# Mutating a minibinder against a bacterial spore coat protein

The target is a spore coat protein from the Terrabacteria group, and the sequence used here may be just one domain of it.

Target sequence: MNCTNKNGNCINEILSVILVLQENACPENCLDTCDRPMLGGGANCLICNTRPVMLYTCCANGQPWSMPIAKEATACAAGTTSDTCSTVFRVEKIEGNCCTFRVLVTNPDETSLNPYVSTNSFFTMDCSCLCCIRCLTDCYVDCVC

The site has a helical part, running from Cys10 to Asn24 and including Ile14, Val17, Val20 and Leu21. Beside it lie target loops that contribute Ala25, Cys26, Cys45, Cys48 through Arg51, and Asp138.

The binder is a 77-residue miniprotein that meets this site with its strands, a loop and a helix.

Starting binder sequence: GSTLEIKSGNLYFKIVREEIDGETYFFLYVYYNDVELSSGRLRFSKEEALEKFEKIFSELIEGFEEFIEEFKEFFNQ

Structure prediction before any mutation:
């Protein structure tokens, strides 16, 4: 069966697939914690619900897009990673060329297998301004449904 | 068939029907220019599979409606 794809450029196509995969990776679509040997096993049955991405605009000279981790904060310089700025995001919504991302931060809990935690900081950008996305290792992020 | 393949431009989708412990499941694999975008396979139960895949493909594939009956036949096998 051969069909026509609704999304025409490579970054938008890839982000659209990532979004669909993330939306369908909720517990009902994967083995949840009840189906894995939690009491005696490892995390090998964990559900990955997030493909974190870094975003590079065409005008940033290779510097990744950076956004504040708090909703009330105002700005981060490109390439900046700090206690208040992050370059790692989760795609949450796509409407045409308008792509909405959630800001993720490094998980401060060193014992956790989850490398990132979610924030309530979101931004929308024109994905046609992106020249590169860098997909990071699939992981689980809590509280993103 | 236990496998349904859909090619749309640079995207290639593969759905595999498998029985595991007496239950039927459907797994989705997605490739962009032969590079797998699905890390690990998404698993769908028999009860939810048709609705989920209809939604997924109607969002990603223009003209999917023209093939929906052939698509439904795969899930009723």
């Amino acid at each position: 069966m051969n069909c026509t794809n609704k999304n025409g450029n490579c970054i938008n196509e890839i982000l659209s697939v990532i979004l669909v995969l993330q939306e369908n990776a909720c517990p009902e679509n994967c083995l949840d914690t009840c189906d894995r040997p939690m009491l005696g096993g490892g995390a090998n049955c964990l559900i990955c619900n997030t493909r974190p991405v870094m975003l590079y605009t065409c005008c940033a000279n290779g510097q990744p897009w950076s956004m504040p981790i708090a909703k009330e904060a105002t700005a981060c310089a490109a390439g900046t990673t700090s206690d208040t700025c992050s370059t790692v995001f989760r795609v949450e919504k796509i409407e045409g060329n308008c792509c909405t991302f959630r800001v993720l931060v490094t998980n401060p809990d060193e014992t956790s297998l989850n490398p990132y935690v979610s924030t309530n900081s979101f931004f929308t950008m024109d994905c046609s301004c992106l020249c590169c996305i860098r997909c990071l290792t699939d992981c689980y992020v809590d509280c993103v449904c | 068939g236990s496998t349904l393949e859909i090619k749309s431009g640079n995207l290639y989708f593969k759905i595999v029907r498998e029985e595991i412990d007496g239950e039927t499941y459907f797994f989705l694999y997605v490739y962009y220019n032969d590079v797998e975008l699905s890390s690990g396979r998404l698993r769908f139960s028999k009860e939810e599979a048709l609705e989920k895949f209809e939604k997924i493909f109607s969002e990603l594939i223009e003209g999917f409606e023209e093939f929906i009956e052939e698509f439904k036949e795969f899930f009723n096998q």

All structures and binding effects described here come from computation, not experiment. Each design is made from the best one so far, the incumbent, and compared with it.

## Serine 39 to leucine

Ser39 sits in a binder loop and only grazes the target's Arg51 and Asp138. Mutating it to leucine is computed to be favorable, and this design becomes the incumbent.

Leu39 nestles against the target's Leu21, Gln22, Cys48, Asn49, Thr50, Arg51 and Asp138. The pose shifts, bringing binder Val30 against target Leu21, and the backbone hydrogen bond to Arg51 passes from binder Leu37 to Ser38. Leucine probably fills a space between the target's helix and loops that serine is too small to occupy. Even polar neighbors offer carbon atoms for it to rest on.

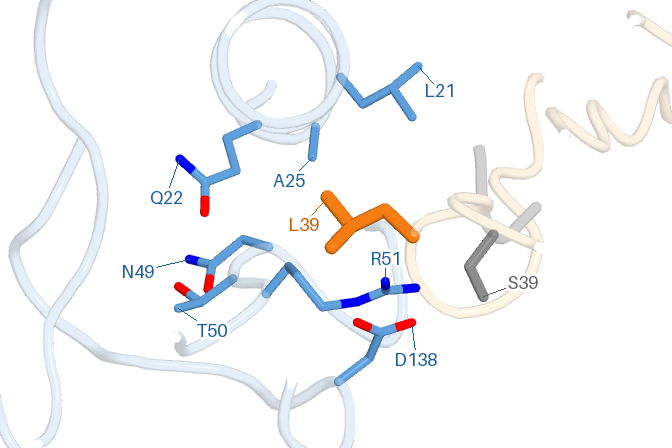
Serine 39 to leucine, with the old side chain in gray, the new one in orange and target residues, including Leu21, Gln22, Arg51 and Asp138, in blue. Dashes in these pictures mark polar contacts in a single prediction; some don't hold up in repeat predictions, and the text doesn't count them.

## Glutamate 23 to alanine

The binder's Glu23, on the third strand, has no lasting contact with the target. With alanine there, the predicted effect is neutral and the incumbent stays. Ala23 makes no lasting contact either, as expected for a position away from the interface.

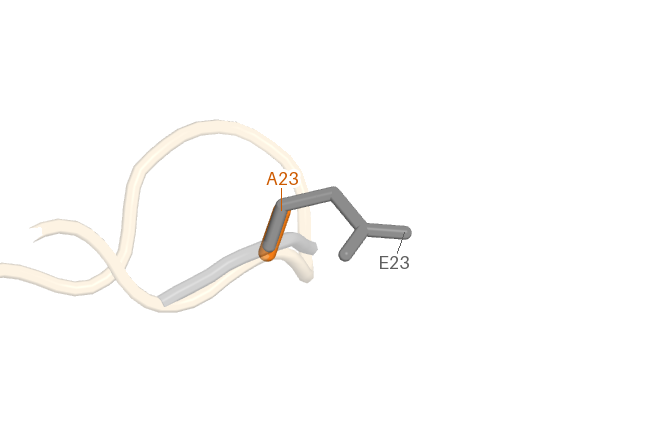
Glutamate 23 to alanine, with the old binder superposed on the new pose and no target residue near enough to draw.

## Isoleucine 56 to tryptophan

Ile56, on the binder's helix, rests against the target's Val20 and Asn24. The tryptophan design is far inferior by the score and is dropped.

No reliable binding arrangement emerges, so there are no new contacts to read. A plausible explanation is that the large, rigid indole ring cannot fit where a compact aliphatic side chain does.

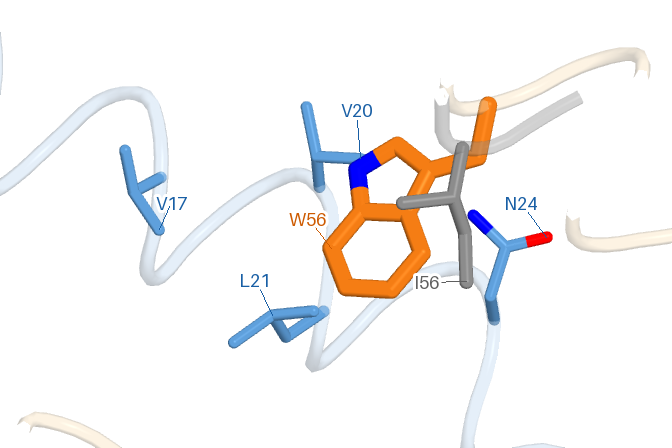
Isoleucine 56 to tryptophan, overlaid on the earlier design's pose beside target Val17, Val20, Leu21 and Asn24.

## Leucine 28 to methionine

Leu28, on the binder's third strand, just brushes target Leu21. Methionine scores about the same and is not kept. Its contact is equally faint, although binder Ile56 now reaches Leu21. Exchanging similar hydrophobic residues seems to matter little at so marginal a contact.

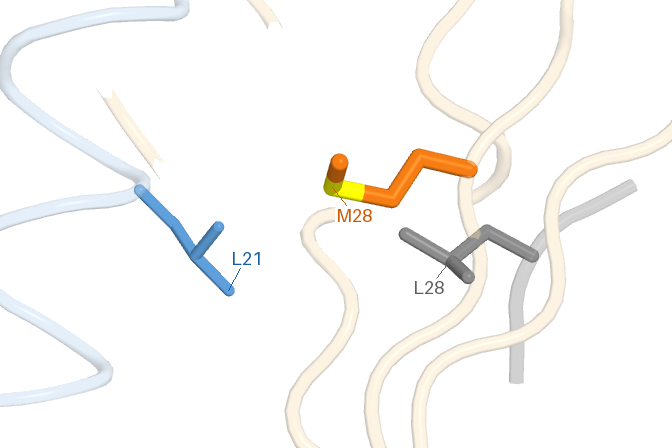
Leucine 28 to methionine, shown with target Leu21.

## Glutamate 36 to aspartate

Glu36 is a binder loop residue in only glancing contact with target Arg51. The predicted effect of shortening it to aspartate is positive, so the mutation joins Leu39 in the incumbent.

Asp36 forms a backbone hydrogen bond to Arg51. Since the charge is unchanged, the gain may come from the shorter side chain favoring a loop shape that presents the backbone better.

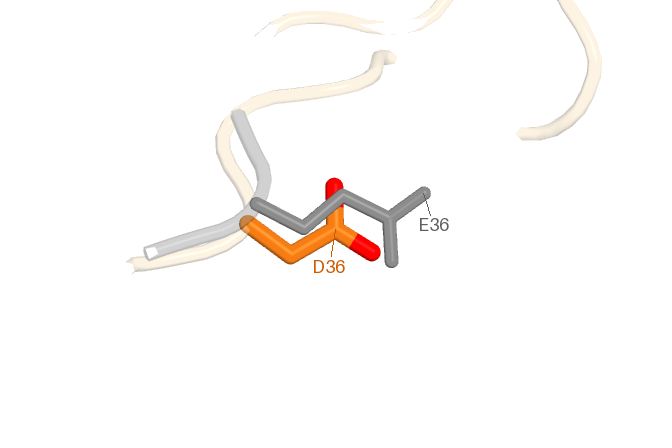
Glutamate 36 to aspartate, with no target residue close enough to appear.

## Lysine 52 to leucine and glutamate 59 to asparagine

Both positions lie on the binder's helix. Lys52 skims the target's Asn24 and Cys26, while Glu59 leans on Val20 and sits near the like-charged target Glu23. The pair of mutations is computed to be strongly unfavorable and is discarded.

Leu52 packs against Asn24, and Asn59 keeps the Val20 contact without the charge repulsion. However, the pose moves and binder Leu42 loses target Ala25. These changes hardly explain so large a drop, and neither mutation can be blamed individually.

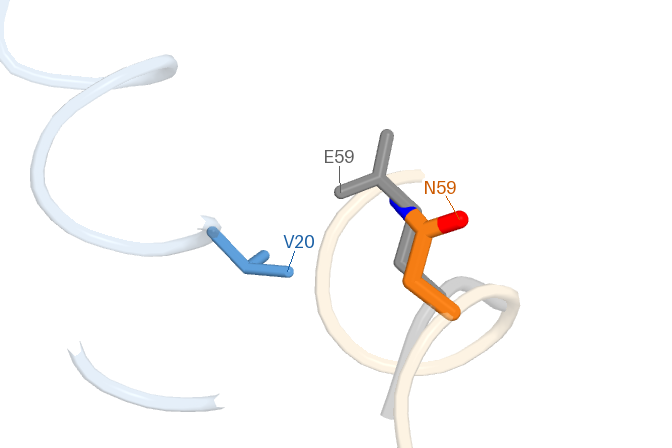
Glutamate 59 to asparagine near target Val20, with the old binder superposed on the new pose.

## Lysine 55 to asparagine

Lys55, also on the binder's helix, makes minimal contact with target Asn24. Asparagine leaves the score essentially level, and the incumbent stands.

Asn55 hydrogen-bonds to Asn24, and binder Glu59 is no longer close to target Glu23. Both changes look helpful, but a hydrogen bond at the edge of an interface may merely replace one made with water.

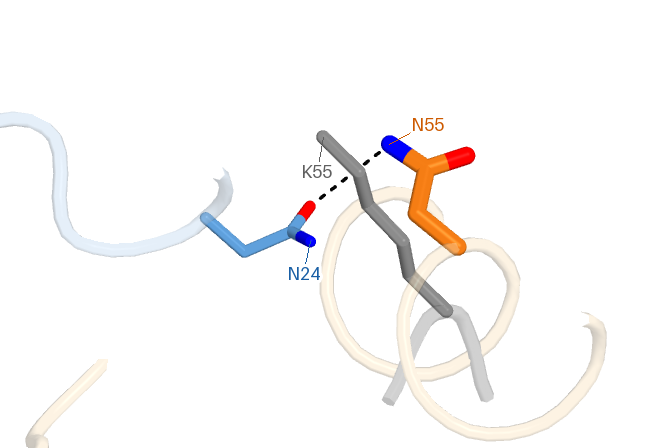
Lysine 55 to asparagine, shown with target Asn24.

## Valine 30 to isoleucine and arginine 41 to lysine

Val30, on the binder's third strand, contacts target Leu21, whereas the loop residue Arg41 has no consistent partner. Together these mutations are computed to be about neutral, and neither is retained.

In a shifted pose, Ile30 lies against Val17 and Lys41 grazes Leu21. The target's Glu13 gains hydrogen bonds from binder Asn10 and packing from Leu11, but loses its contacts with Tyr32. Binder Leu37 also leaves target Ile14. The gains and losses appear to cancel.

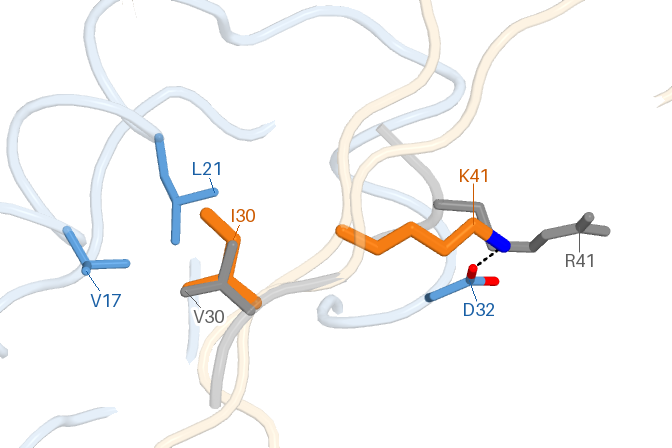
Valine 30 to isoleucine and arginine 41 to lysine, with the old binder superposed on the new pose near target Val17, Leu21 and Asp32.

## Leucine 60 to glutamate

Leu60, on the binder's helix, covers the target's Val17 and Val20. Glutamate here is inferior by the score, so leucine stays.

Glu60 holds no steady contact. As the pose shifts, binder Leu37 loses Ile14 and Val17, Leu39 trades Leu21 for Val17, and Leu42 picks up Asn24. A carboxylate is costly to bury against two valines, which probably explains why this position disengages.

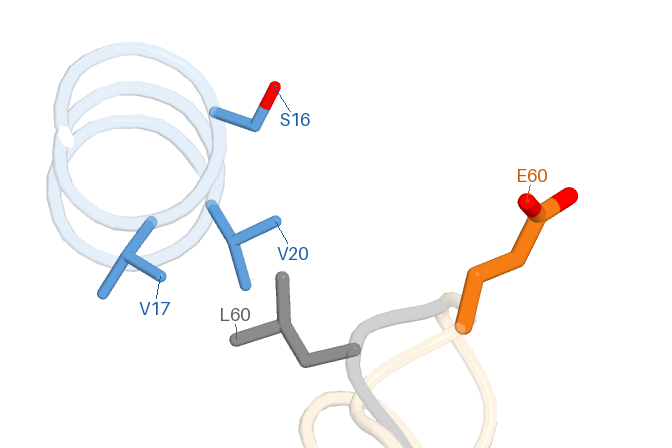
Leucine 60 to glutamate, shown with target Ser16, Val17 and Val20.

## Arginine 41 to proline and glutamate 51 to lysine

Neither Arg41 in the binder's loop nor Glu51 on its helix touches the target consistently. The double mutant is superior by the score and takes over as the incumbent.

The pose shifts, but the new residues make no steady contacts either, so the contacts do not explain the gain. Proline might stiffen the loop near Leu39, or lysine might alter the charge balance, but their effects cannot be separated.

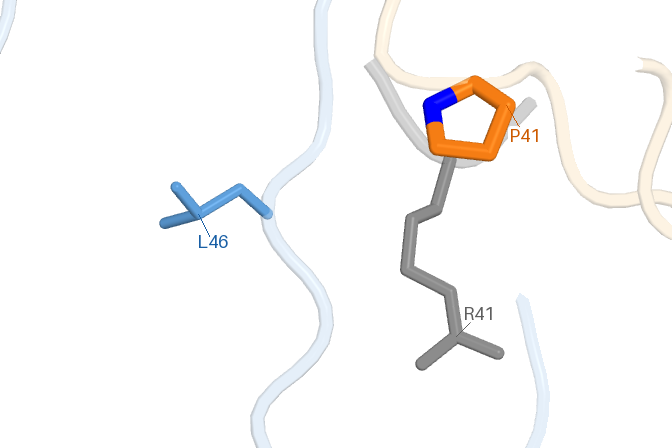
Arginine 41 to proline, shown with target Leu46.

## Leucine 39 to phenylalanine

The binder's Leu39 sits among target Leu21, Gln22, Cys48 through Arg51, and Asp138. Enlarging it to phenylalanine has a negative predicted effect, and the incumbent holds.

Phe39 keeps all those neighbors and adds Ala25, but the pose moves. Binder Asp36 and Gly40 lose their backbone hydrogen bonds to Arg51 and Asp138, respectively, and Ile56 loses Leu21. In return, Leu37 bonds to Arg51, Val30 meets Val17 and Leu42 meets Asn24. The ring seems to fit only by displacing its surroundings, so touching more residues is no advantage.

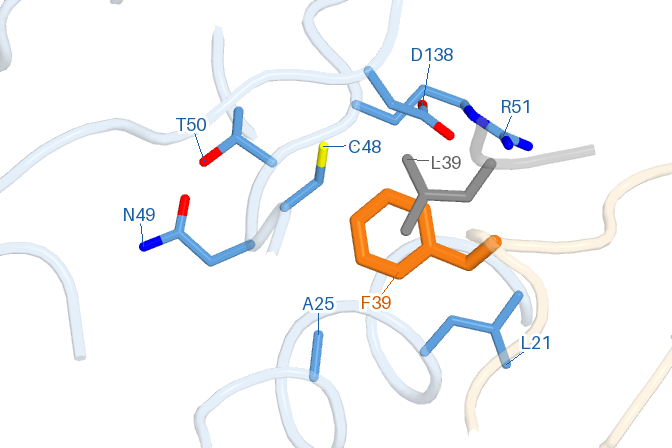
Leucine 39 to phenylalanine among target Leu21, Ala25, Cys48, Asn49, Thr50, Arg51 and Asp138.

## Isoleucine 56 to glutamine

In the incumbent, binder Ile56 contacts target Val20, Leu21 and Asn24. Glutamine is computed to be highly unfavorable and is rejected.

The model cannot place this binder with confidence. Glutamine is fairly close to isoleucine in size, so taken with the tryptophan result, this suggests the position needs nonpolar character as well as the right bulk.

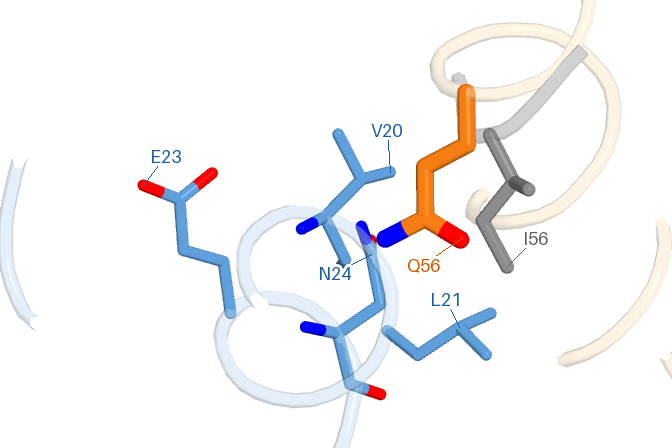
Isoleucine 56 to glutamine, overlaid on the earlier design's pose beside target Val20, Leu21, Glu23 and Asn24.

## Leucine 39 to glutamate

This mutation puts a charge where binder Leu39 spans the target's Leu21 and the loops bearing Arg51 and Asp138. The predicted effect is strongly negative, so Leu39 remains.

No trustworthy pose is found. Although Arg51 could offer a salt bridge, glutamate would probably be partly buried and close to the acidic Asp138, while giving up leucine's hydrophobic packing.

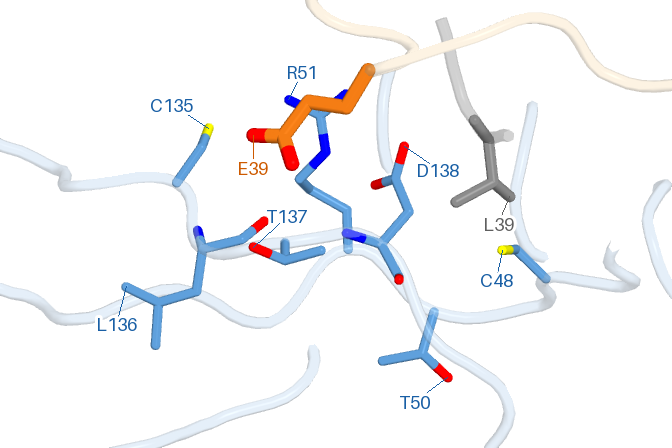
Leucine 39 to glutamate, overlaid on the earlier design's pose near target Cys48, Thr50, Arg51 and Asp138.

## Tyrosine 32 to aspartate and leucine 39 to phenylalanine

Tyr32, on the binder's third strand, lies against target Cys10, Glu13 and Ile14 and hydrogen-bonds to Glu13. Leu39 occupies its place between the target's helix and loops. The design with both mutations is far inferior by the score and is set aside.

Asp32 has no stable contact, and Phe39 retains only Leu21, Gln22, Arg51 and Asp138. In the altered pose, binder Asp36, Leu37 and Ile56 each lose a contact, while Val35 meets Ile14 and Phe44 meets Asn24. Phenylalanine alone costs less, so the tyrosine mutation likely adds to the damage by removing a ring and placing an acid near Glu13.

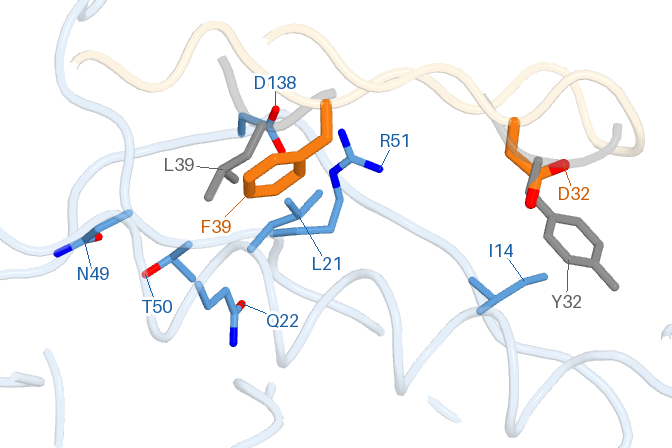
Leucine 39 to phenylalanine and tyrosine 32 to aspartate, with target residues including Ile14, Leu21, Arg51 and Asp138.

## Phenylalanine 44 to tyrosine and isoleucine 56 to arginine

Phe44, on the binder's fourth strand, only brushes target Asn24, while Ile56 sits against Val20, Leu21 and Asn24. This combination is computed to be very unfavorable and is not adopted.

The binding arrangement is too uncertain to interpret. A long, charged arginine on a hydrophobic patch would fit the pattern at position 56, but the tyrosine's share is unknown.

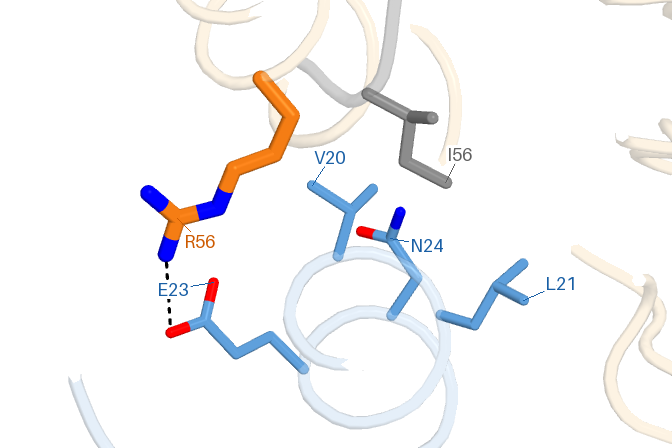
Isoleucine 56 to arginine, shown with target Val20, Leu21, Glu23 and Asn24.

## Leucine 37 to glycine

Leu37 reaches from the binder's loop to the target's Ile14 and Val17. Removing its side chain has a large negative predicted effect, leaving the incumbent in place.

The glycine design yields no dependable pose. It likely both uncovers a hydrophobic patch and loosens the loop whose backbone bonds to Arg51.

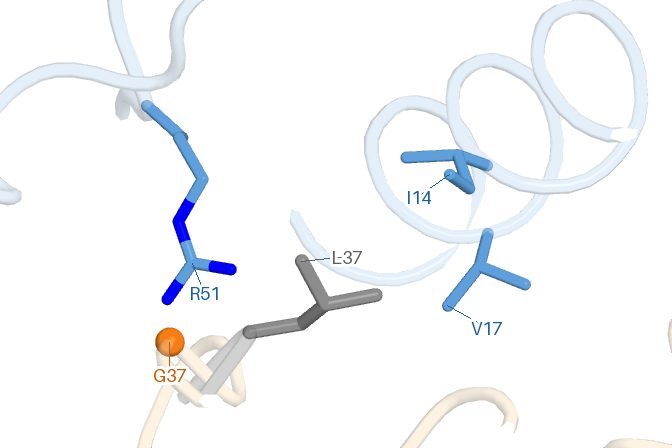
Leucine 37 to glycine, shown with target Ile14, Val17 and Arg51.

## The final design

The best design carries serine 39 to leucine, glutamate 36 to aspartate, arginine 41 to proline and glutamate 51 to lysine. It is far superior to the start by the score, and its interface is predicted with confidence.

Final binder sequence: GSTLEIKSGNLYFKIVREEIDGETYFFLYVYYNDVDLSLGPLRFSKEEALKKFEKIFSELIEGFEEFIEEFKEFFNQ

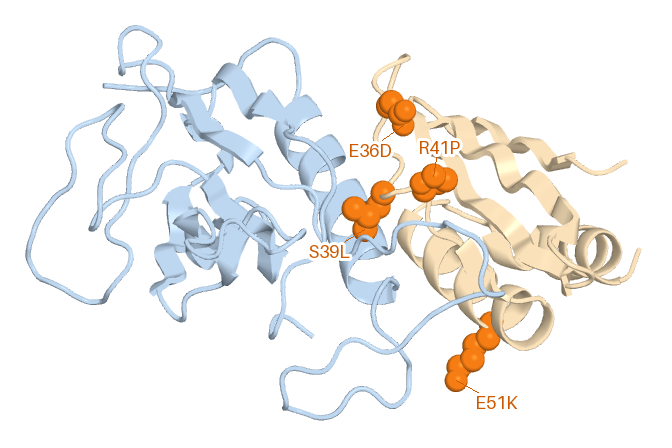
The whole final complex, with the target in pale blue, the binder in pale orange and the side chains that differ from the start as orange spheres.

## What this target wants from a binder

The predictions favor medium-sized aliphatic side chains along the target's helical stripe of Ile14, Val17, Val20 and Leu21. Binder Leu37, Ile56 and Leu60 carry much of this packing, with further contacts from Leu11, Val30 and Leu42. Tyr32 appears to suit one end, combining a ring for packing with a hydrogen bond to target Glu13.

Between the target's helix and loops, leucine at binder position 39 is preferred over serine, phenylalanine and glutamate. Around it, the favored loop makes backbone hydrogen bonds from Asp36 and Ser38 to target Arg51, and from Gly40 to target Asp138. Pro41 and Lys51 in the binder are favored as a pair, for reasons that remain unclear.

The predictions argue against acids at binder positions 39 and 60 and probably 32, polar or oversized residues at 56, and glycine at 37. Positions 23, 28 and 55 tolerate the mutations tried, while changing 52 and 59 together is costly even though it removes a like-charge pairing.